Nanobody variants against an Ltp-like HTH domain protein

Our target is the putative host cell surface-exposed lipoprotein Ltp-like HTH region domain-containing protein.

Target sequence: MKILKLVMMITLFAATPTWAESLTGPQNNAVRSANLYLSMQGFSRSGLIQQLSSDFGDGYEVADATVAVDSLDIDWNKQAAKSAQQYLNMMGFSCQGLIEQLSSSAGDWYTESQATYGARQAGAC

Starting nanobody sequence: QLQLVESGGGLVQAGGSMRLSCAASRNFPIPSMGWHRQAPGKQRELVAKITLVQTSYADSVKGRFTISRDNTKNTVYLQMNSLKVEDTAVYYCAAKVLSSHGLYWGQGTQVTVSS

Modelled complex:
């Protein structure tokens, strides 16, 4: 007899609401784009959504970019550290100057705690 | 600081071609680069942009202009073919670095298309 039956299974287990866990076509495209950016440089959550959705960026709908970014298991503290190191490779910053650059909505848009973590990890603090 | 340096502008006859270049002063990842233009008495308008994942063009230049980039030199190019008198403008390179506030701008290069 067979395992097949069990696998049948499948049934249903495959019937967990895949649409509840599935991304739409545009959201899947946004995930692929997000992963490319993250492979190149650090981004905050808000900064990555903006890069994907803004007029000078990729033009995804904000809602689709948001779902795509939130579907990824991103450690934003590690992103802030990566961004901090990238800044220090280009120019000098004081501890507070780097925290402000990383946490400002006019800058990289990390939360203050993420920016503080990143600046400490990169050695500015 | 990041600086953008445009080159390649000048005078060209209608129907001709011209290639603009914009080199960034640093080999830092630049998620978005592009070209804007401002004709006399008009507002600055986006002409073409290139990100890591796509290109986009203003309707008035589709099929005639091609944007490309060389990431090894952090340089963006605008190939302009079938130029028209209405393409006459100052062309500005623009770049967005990380999530930084606003765009970095070049000083502009004049493109003049004569009939």
């Amino acid at each position: 007899m067979k395992i097949l039956k069990l696998v049948m299974m499948i049934t249903l287990f495959a019937a967990t609401p895949t649409w509840a866990e599935s991304l739409t076509g545009p959201q899947n495209n946004a995930v692929r784009s997000a992963n490319l950016y993250l492979s190149m440089q650090g981004f905050s959550r808000s900064g990555l959504i903006q890069q994907l959705s803004s007029d000078f960026g990729d033009g995804y709908e904000v809602a689709d970019a948001t779902v795509a970014v939130d579907s990824l298991d991103i450690d934003w503290n590690k992103q802030a550290a990566k961004s901090a190191q990238q800044y220090l490779n280009m120019m000098g910053f004081s501890c507070q100057g780097l925290i402000e650059q990383l946490s400002s909505s006019a800058g990289d848009w990390y939360t203050e705690s993420q920016a503080t973590y990143g600046a400490r990890q990169a050695g500015a603090c | 600081q990041l600086q953008l340096v445009e080159s390649g502008g000048g005078l060209v006859q209608a129907g001709g071609s011209m290639r603009l270049s914009c080199a960034a002063s640093r080999n830092f990842p630049i998620p978005s680069m592009g070209w804007h233009r401002q004709a006399p008495g008009k507002q600055r308008e986006l002409v073409a942009k290139i990100t890591l994942v796509q290109t986009s063009y203003a309707d008035s230049v589709k099929g005639r202009f091609t944007i490309s980039r060389d990431n090894t030199k952090n340089t963006v190019y605008l190939q302009m073919n079938s130029l028209k008198v209405e393409d006459t403008a100052v062309y500005y390179c623009a770049a967005k670095v990380l999530s930084s506030h606003g765009l970095y701008w070049g000083q502009g290069t004049q493109v003049t298309v004569s009939s």

The structures here are computed, so every effect on binding is a prediction rather than a measurement.

We begin with S32V, in CDR1 of the nanobody, numbering residues sequentially along each chain. The binder's Ser32 hydrogen bonds to the target's Gln51 and to the backbone of its Phe56, and also rests against that phenylalanine. The predicted effect is strongly negative. With valine, the binder can no longer be placed reliably on the target. Probably the hydroxyl is missed, and a branched side chain may also be too wide here. The starting design remains our incumbent, the best so far and the one we build on.

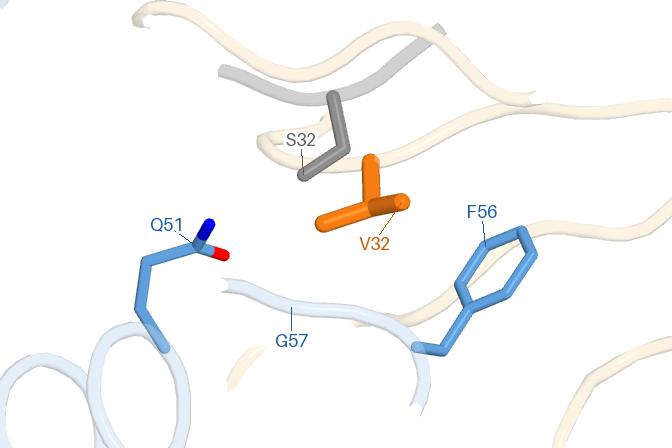
S32V beside target Gln51, Phe56 and Gly57, with the old side chain in gray, the new one in orange and target residues in blue. Dashes in these pictures mark polar contacts in a single prediction; a bond that most other predictions lack is treated as absent in the text.

The next trial is P29F, also in CDR1, where the proline lies against the target's Met40 and Gln41. The prediction is essentially unchanged. Phe29 touches only Gln41, and elsewhere the binder gains a little packing and loses some. The large ring seems to find nothing useful to do, and we keep the incumbent.

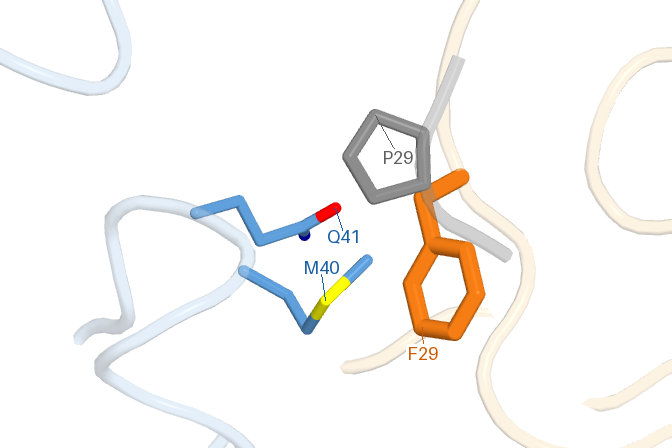
P29F, shown with target Met40 and Gln41.

Now consider L52G, in CDR2. Leu52 sits on a hydrophobic patch of a target helix, made of Leu36, Tyr37 and Met40. This mutation is predicted to weaken binding. There is no trustworthy model of the complex to inspect, but glycine has no side chain to cover that patch, which is the likely cost. Leucine stays.

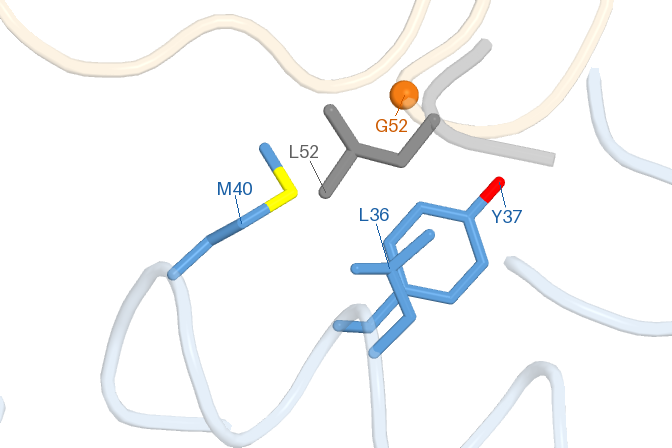
L52G, shown with target Leu36, Tyr37 and Met40.

Staying in CDR2, we come to K49F. Lys49 hydrogen bonds to the target backbone at Asp55 and Gly57 and leans on Phe56 between them. The variant comes out far behind in the prediction, with no dependable bound arrangement. Phenylalanine cannot donate those hydrogen bonds, and its rigid ring may crowd the target loop.

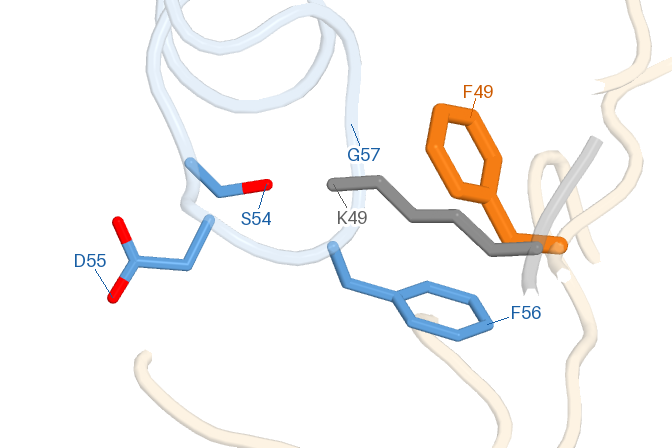
K49F beside the target loop from Ser54 to Gly57.

What about K49N, which puts a short amide in place of that same loop-binding lysine? It is predicted to be harmless, though no improvement, so lysine stays. Asn49 hydrogen bonds to the target backbone at Phe56 and Gly57 and still touches Phe56. Together, the two trials suggest that this position needs a hydrogen bond donor more than a positive charge.

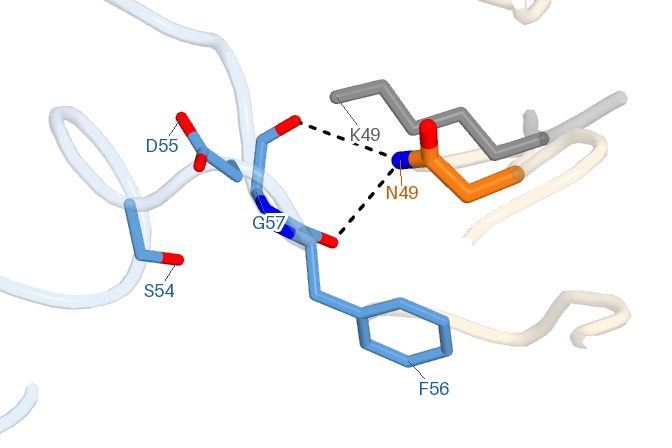
K49N beside target Ser54, Asp55, Phe56 and Gly57.

With P29M we return to the proline that contacts the target's Met40 and Gln41. In silico, the variant draws level with the incumbent and is not adopted. Met29 only grazes those residues, while the binder's Pro31 loses target Gln41 and its Leu98 trades target Tyr87 for Phe43. Extra hydrophobic bulk at position 29 apparently buys nothing.

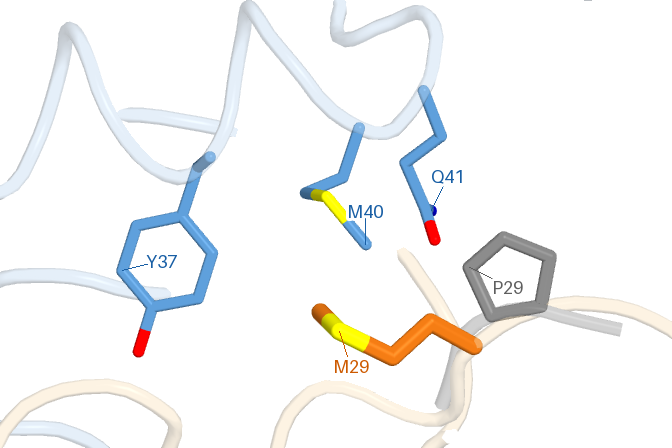
P29M, shown with target Tyr37, Met40 and Gln41.

Next is a pair, L52Y/L98G. Leu52 covers the target's Leu36, Tyr37 and Met40, and Leu98, in CDR3, touches the target's Gln41 and Tyr87. The predicted effect is positive, and the pair becomes the incumbent. Tyr52 keeps the hydrophobic contacts and adds a hydrogen bond to Gln41, while Gly98 bonds to that same glutamine through its backbone. Plausibly tyrosine suits a greasy patch with a polar edge, and glycine lets the main chain approach. Because the mutations arrive together, we cannot credit either alone.

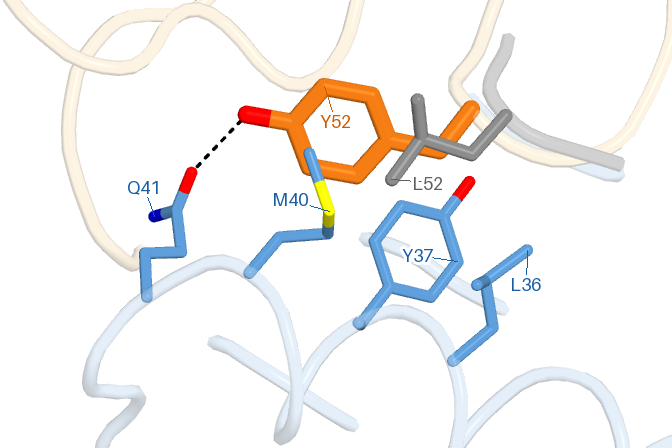
L52Y, shown with target Leu36, Tyr37, Met40 and Gln41.

On that new background comes T51L, in CDR2. Thr51 hydrogen bonds to the target's Tyr37 and Asp58 and nestles against Gly57 and Asp58. The mutation is predicted to be very harmful, and the modeled binder has no well-defined position on the target. Leucine is larger and has no hydroxyl, so it probably fits poorly in this snug polar spot. We keep threonine.

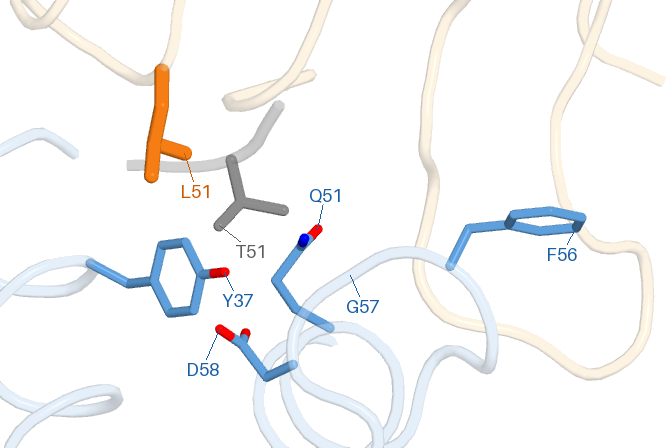
T51L among target Tyr37, Gln51, Phe56, Gly57 and Asp58.

Now take P29Q. In the current incumbent, Pro29 rests against the target's Gln41. Glutamine comes out ahead in the prediction and is carried forward. Gln29 touches the same residue, and the new contacts appear over in CDR3, where the binder's His101 picks up hydrogen bonds and packing with target Ser46. The local contacts do not explain the gain. A polar side chain may suit this site, but remember that phenylalanine and methionine are compared on an earlier background.

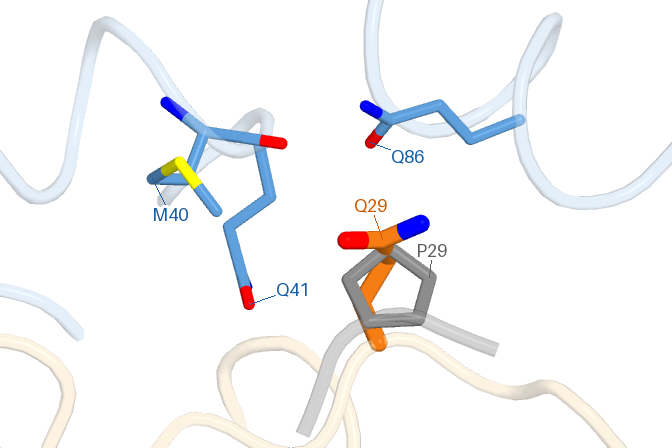
P29Q, shown with target Met40, Gln41 and Gln86.

The next mutation, G98I, replaces the CDR3 glycine whose backbone hydrogen bonds to target Gln41. It is predicted to weaken binding greatly. Ile98 reaches the target's Asp108, but the backbone bond disappears. The binder's Pro31 and Tyr52 also stop packing against Gln41, and its Lys96 loses a hydrogen bond to target Gln51. A side chain that branches so close to the backbone seems to disturb the whole neighborhood, so glycine stays.

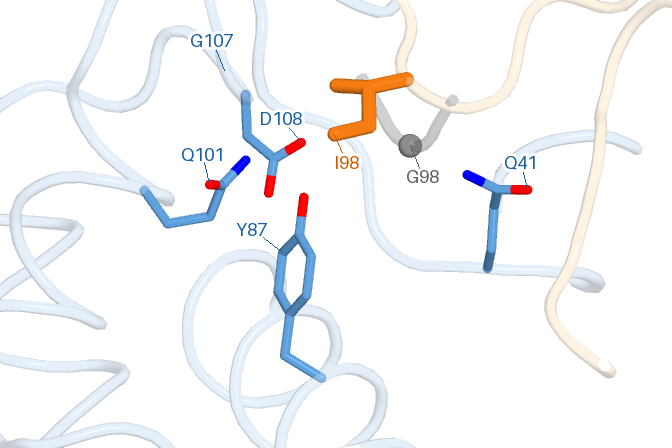
G98I among target Gln41, Tyr87, Gln101, Gly107 and Asp108.

Further along CDR3 we have L103W. Leu103 is one of several binder residues gathered around the target's Phe56. This variant underperforms in silico by a wide margin. Trp103 still touches Phe56, but the binder's framework residue Leu46 no longer does, and Gly98 loses its bond to target Gln41. The likely reading is that tryptophan overfills the pocket and shifts the binder. We keep leucine.

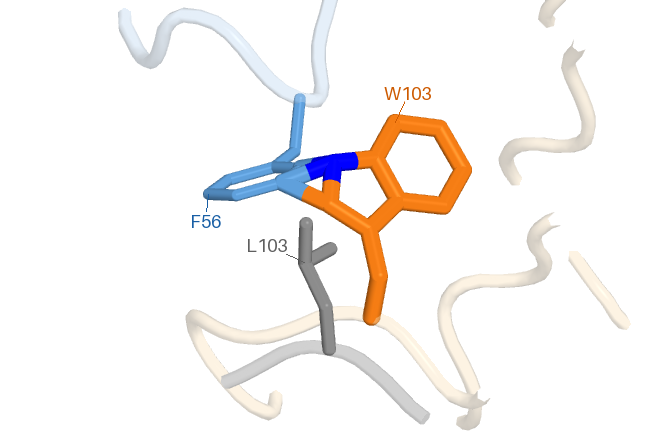
L103W beside target Phe56.

Then comes H101R, also in CDR3. His101 hydrogen bonds to the side chain and backbone of target Ser46, lies against the target's Ser46, Gln50 and Trp109, and bonds to Gln50 through its own backbone. The predicted effect is negative, and the incumbent stands. Arg101 retains the packing with Gln50 and Trp109 but none of those hydrogen bonds. Nearby, the binder's Ser99 loses its bond to the backbone of target Ser44. New contacts from the binder's Ser99 and Ser100 to target Gly47 and Gly107 apparently do not compensate.

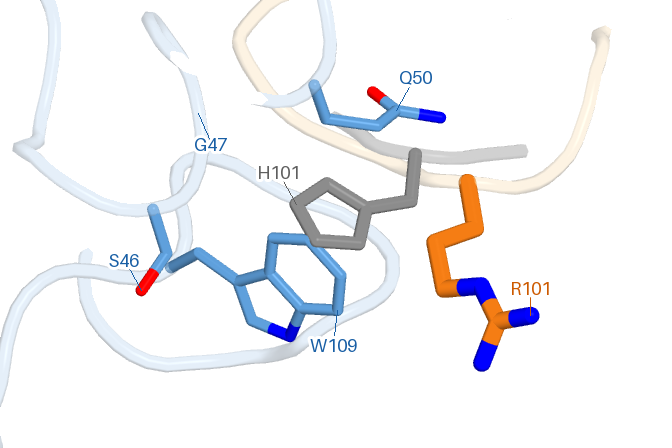
H101R, shown with target Ser46, Gly47, Gln50 and Trp109.

H101P replaces the same histidine, with its contacts to target Ser46, Gln50 and Trp109. Proline outperforms it in silico and joins the incumbent. Like arginine, Pro101 keeps only the packing with Gln50 and Trp109, so the histidine's hydrogen bonds look dispensable. The binder's Ser100 now bonds to the target backbone at Ala106 and Gly107, although the backbone of its Ser99 loses a bond to target Asp108. Proline may hold the loop in a useful shape, which a long, flexible arginine would not.

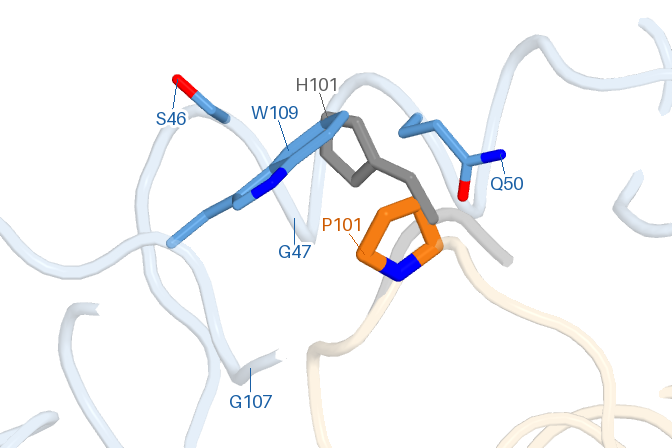
H101P, shown with target Ser46, Gly47, Gln50, Gly107 and Trp109.

Back in CDR1, I30L changes a residue that only brushes the target's Gln41. The mutation is predicted to be helpful, and we carry it forward. Leu30 is just as marginal at the interface, so the contacts offer no explanation. Perhaps moving the branch point helps the loop settle.

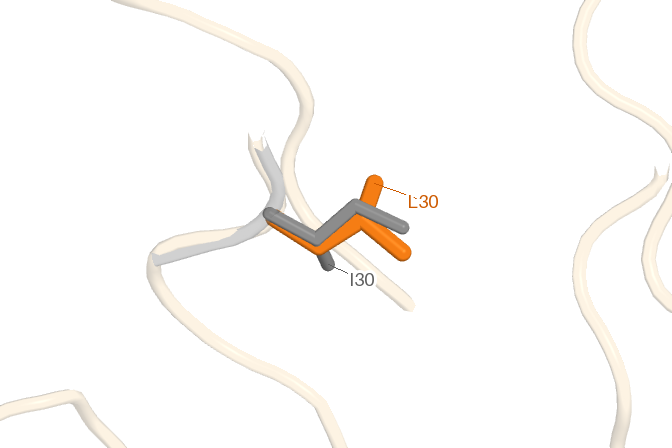
I30L, with no target residue close enough to be drawn.

Next door is P31T. Pro31 is tucked among the target's Tyr37, Gln41, Phe43 and Gln51. Threonine comes out far behind in the prediction and is dropped. It keeps Phe43 and hydrogen bonds to Gln51, but gives up Tyr37 and Gln41. The binder's Arg26 and Gln29 also lose target Met91 and Gln86, respectively, and Gly98 loses its bond to Gln41. The proline ring probably supplies both a close fit and a loop shape that a new hydrogen bond cannot replace.

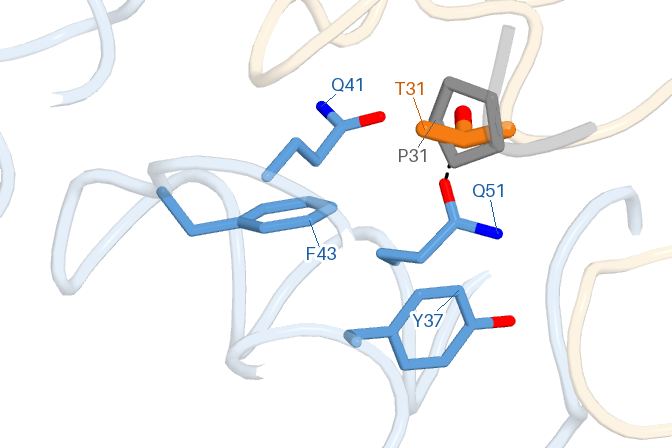
P31T among target Tyr37, Gln41, Phe43 and Gln51.

Now a pair in CDR1, S32G/G34S. Ser32 still hydrogen bonds to target Gln51 and the Phe56 backbone, while Gly34 just skims Phe56. Together, the mutations are predicted to weaken binding, and neither is kept. Gly32 hardly reaches Gln51, and Ser34 makes no consistent target contact. Despite small gains elsewhere, the binder's Ala94 loses Phe56 and its Lys96 loses the hydrogen bond to Gln51. The missing Ser32 hydroxyl is a reasonable suspect, given S32V, but this trial cannot separate the two changes.

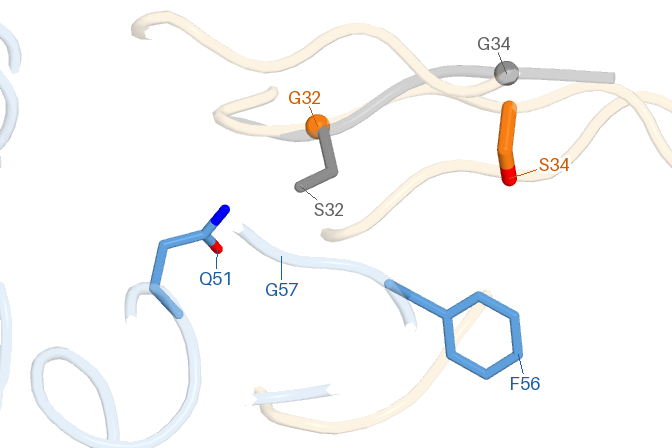
S32G/G34S, shown with target Gln51, Phe56 and Gly57.

G34T changes only that glycine at the fringe of target Phe56. The predicted effect is neutral, and the incumbent stays. Thr34 also makes only glancing contact. The binder's Ser32 and Ala94 lose packing with Phe56, while its Arg26 and Lys49 gain packing with target Met90 and Gly57, respectively. These shifts may cancel, and the tolerance for threonine hints that position 32 matters more in the previous pair.

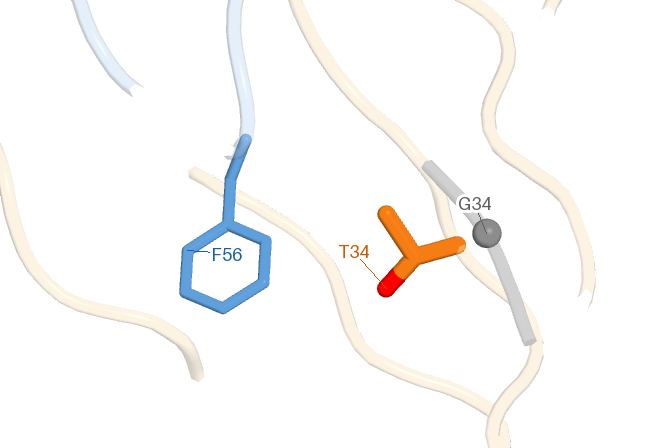
G34T beside target Phe56.

The best design overall therefore carries P29Q/I30L/L52Y/L98G/H101P. It comes out far ahead of the starting nanobody in the prediction, and its interface is modeled with confidence.

Final sequence: QLQLVESGGGLVQAGGSMRLSCAASRNFQLPSMGWHRQAPGKQRELVAKITYVQTSYADSVKGRFTISRDNTKNTVYLQMNSLKVEDTAVYYCAAKVGSSPGLYWGQGTQVTVSS

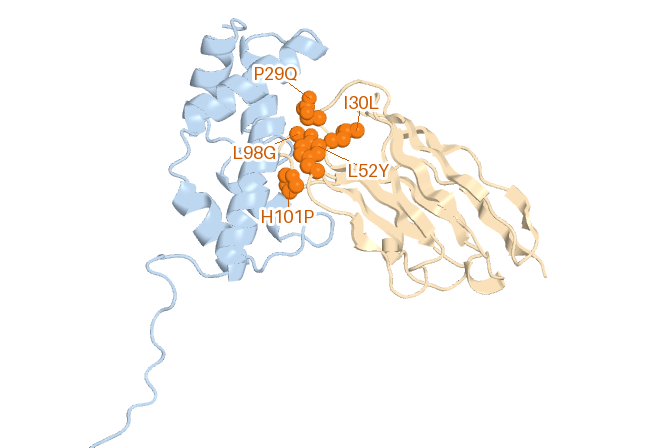
The whole final complex, with the target in pale blue, the binder in pale orange and the side chains that differ from the start as orange spheres.

So what does this target want from a binder? The predictions favor a fitted pocket around the target's Phe56, lined by the binder's Ser32, His36, Leu46, Lys49, Ala94, Lys96 and Leu103. Along that target loop they favor polar groups on the binder: small hydroxyl side chains at 32 and 51, and a hydrogen bond donor, lysine or asparagine, at 49.

Around the target's Tyr37, Met40 and Gln41, they favor proline at binder position 31, and tyrosine at 52 paired with glycine at 98. Near the target's Gln50 and Trp109 they favor proline at 101, with the binder's Ser99 and Ser100 bonding to the target backbone. Glutamine at 29 and leucine at 30 are also preferred, for reasons the contacts leave unclear.

As for what to avoid, the predictions argue against hydrophobic replacements at binder positions 32, 49 and 51, against stripping the side chain from 52, and against threonine at 31 or arginine at 101. They also penalize added bulk where the fit already seems close, as with isoleucine at 98 and tryptophan at 103.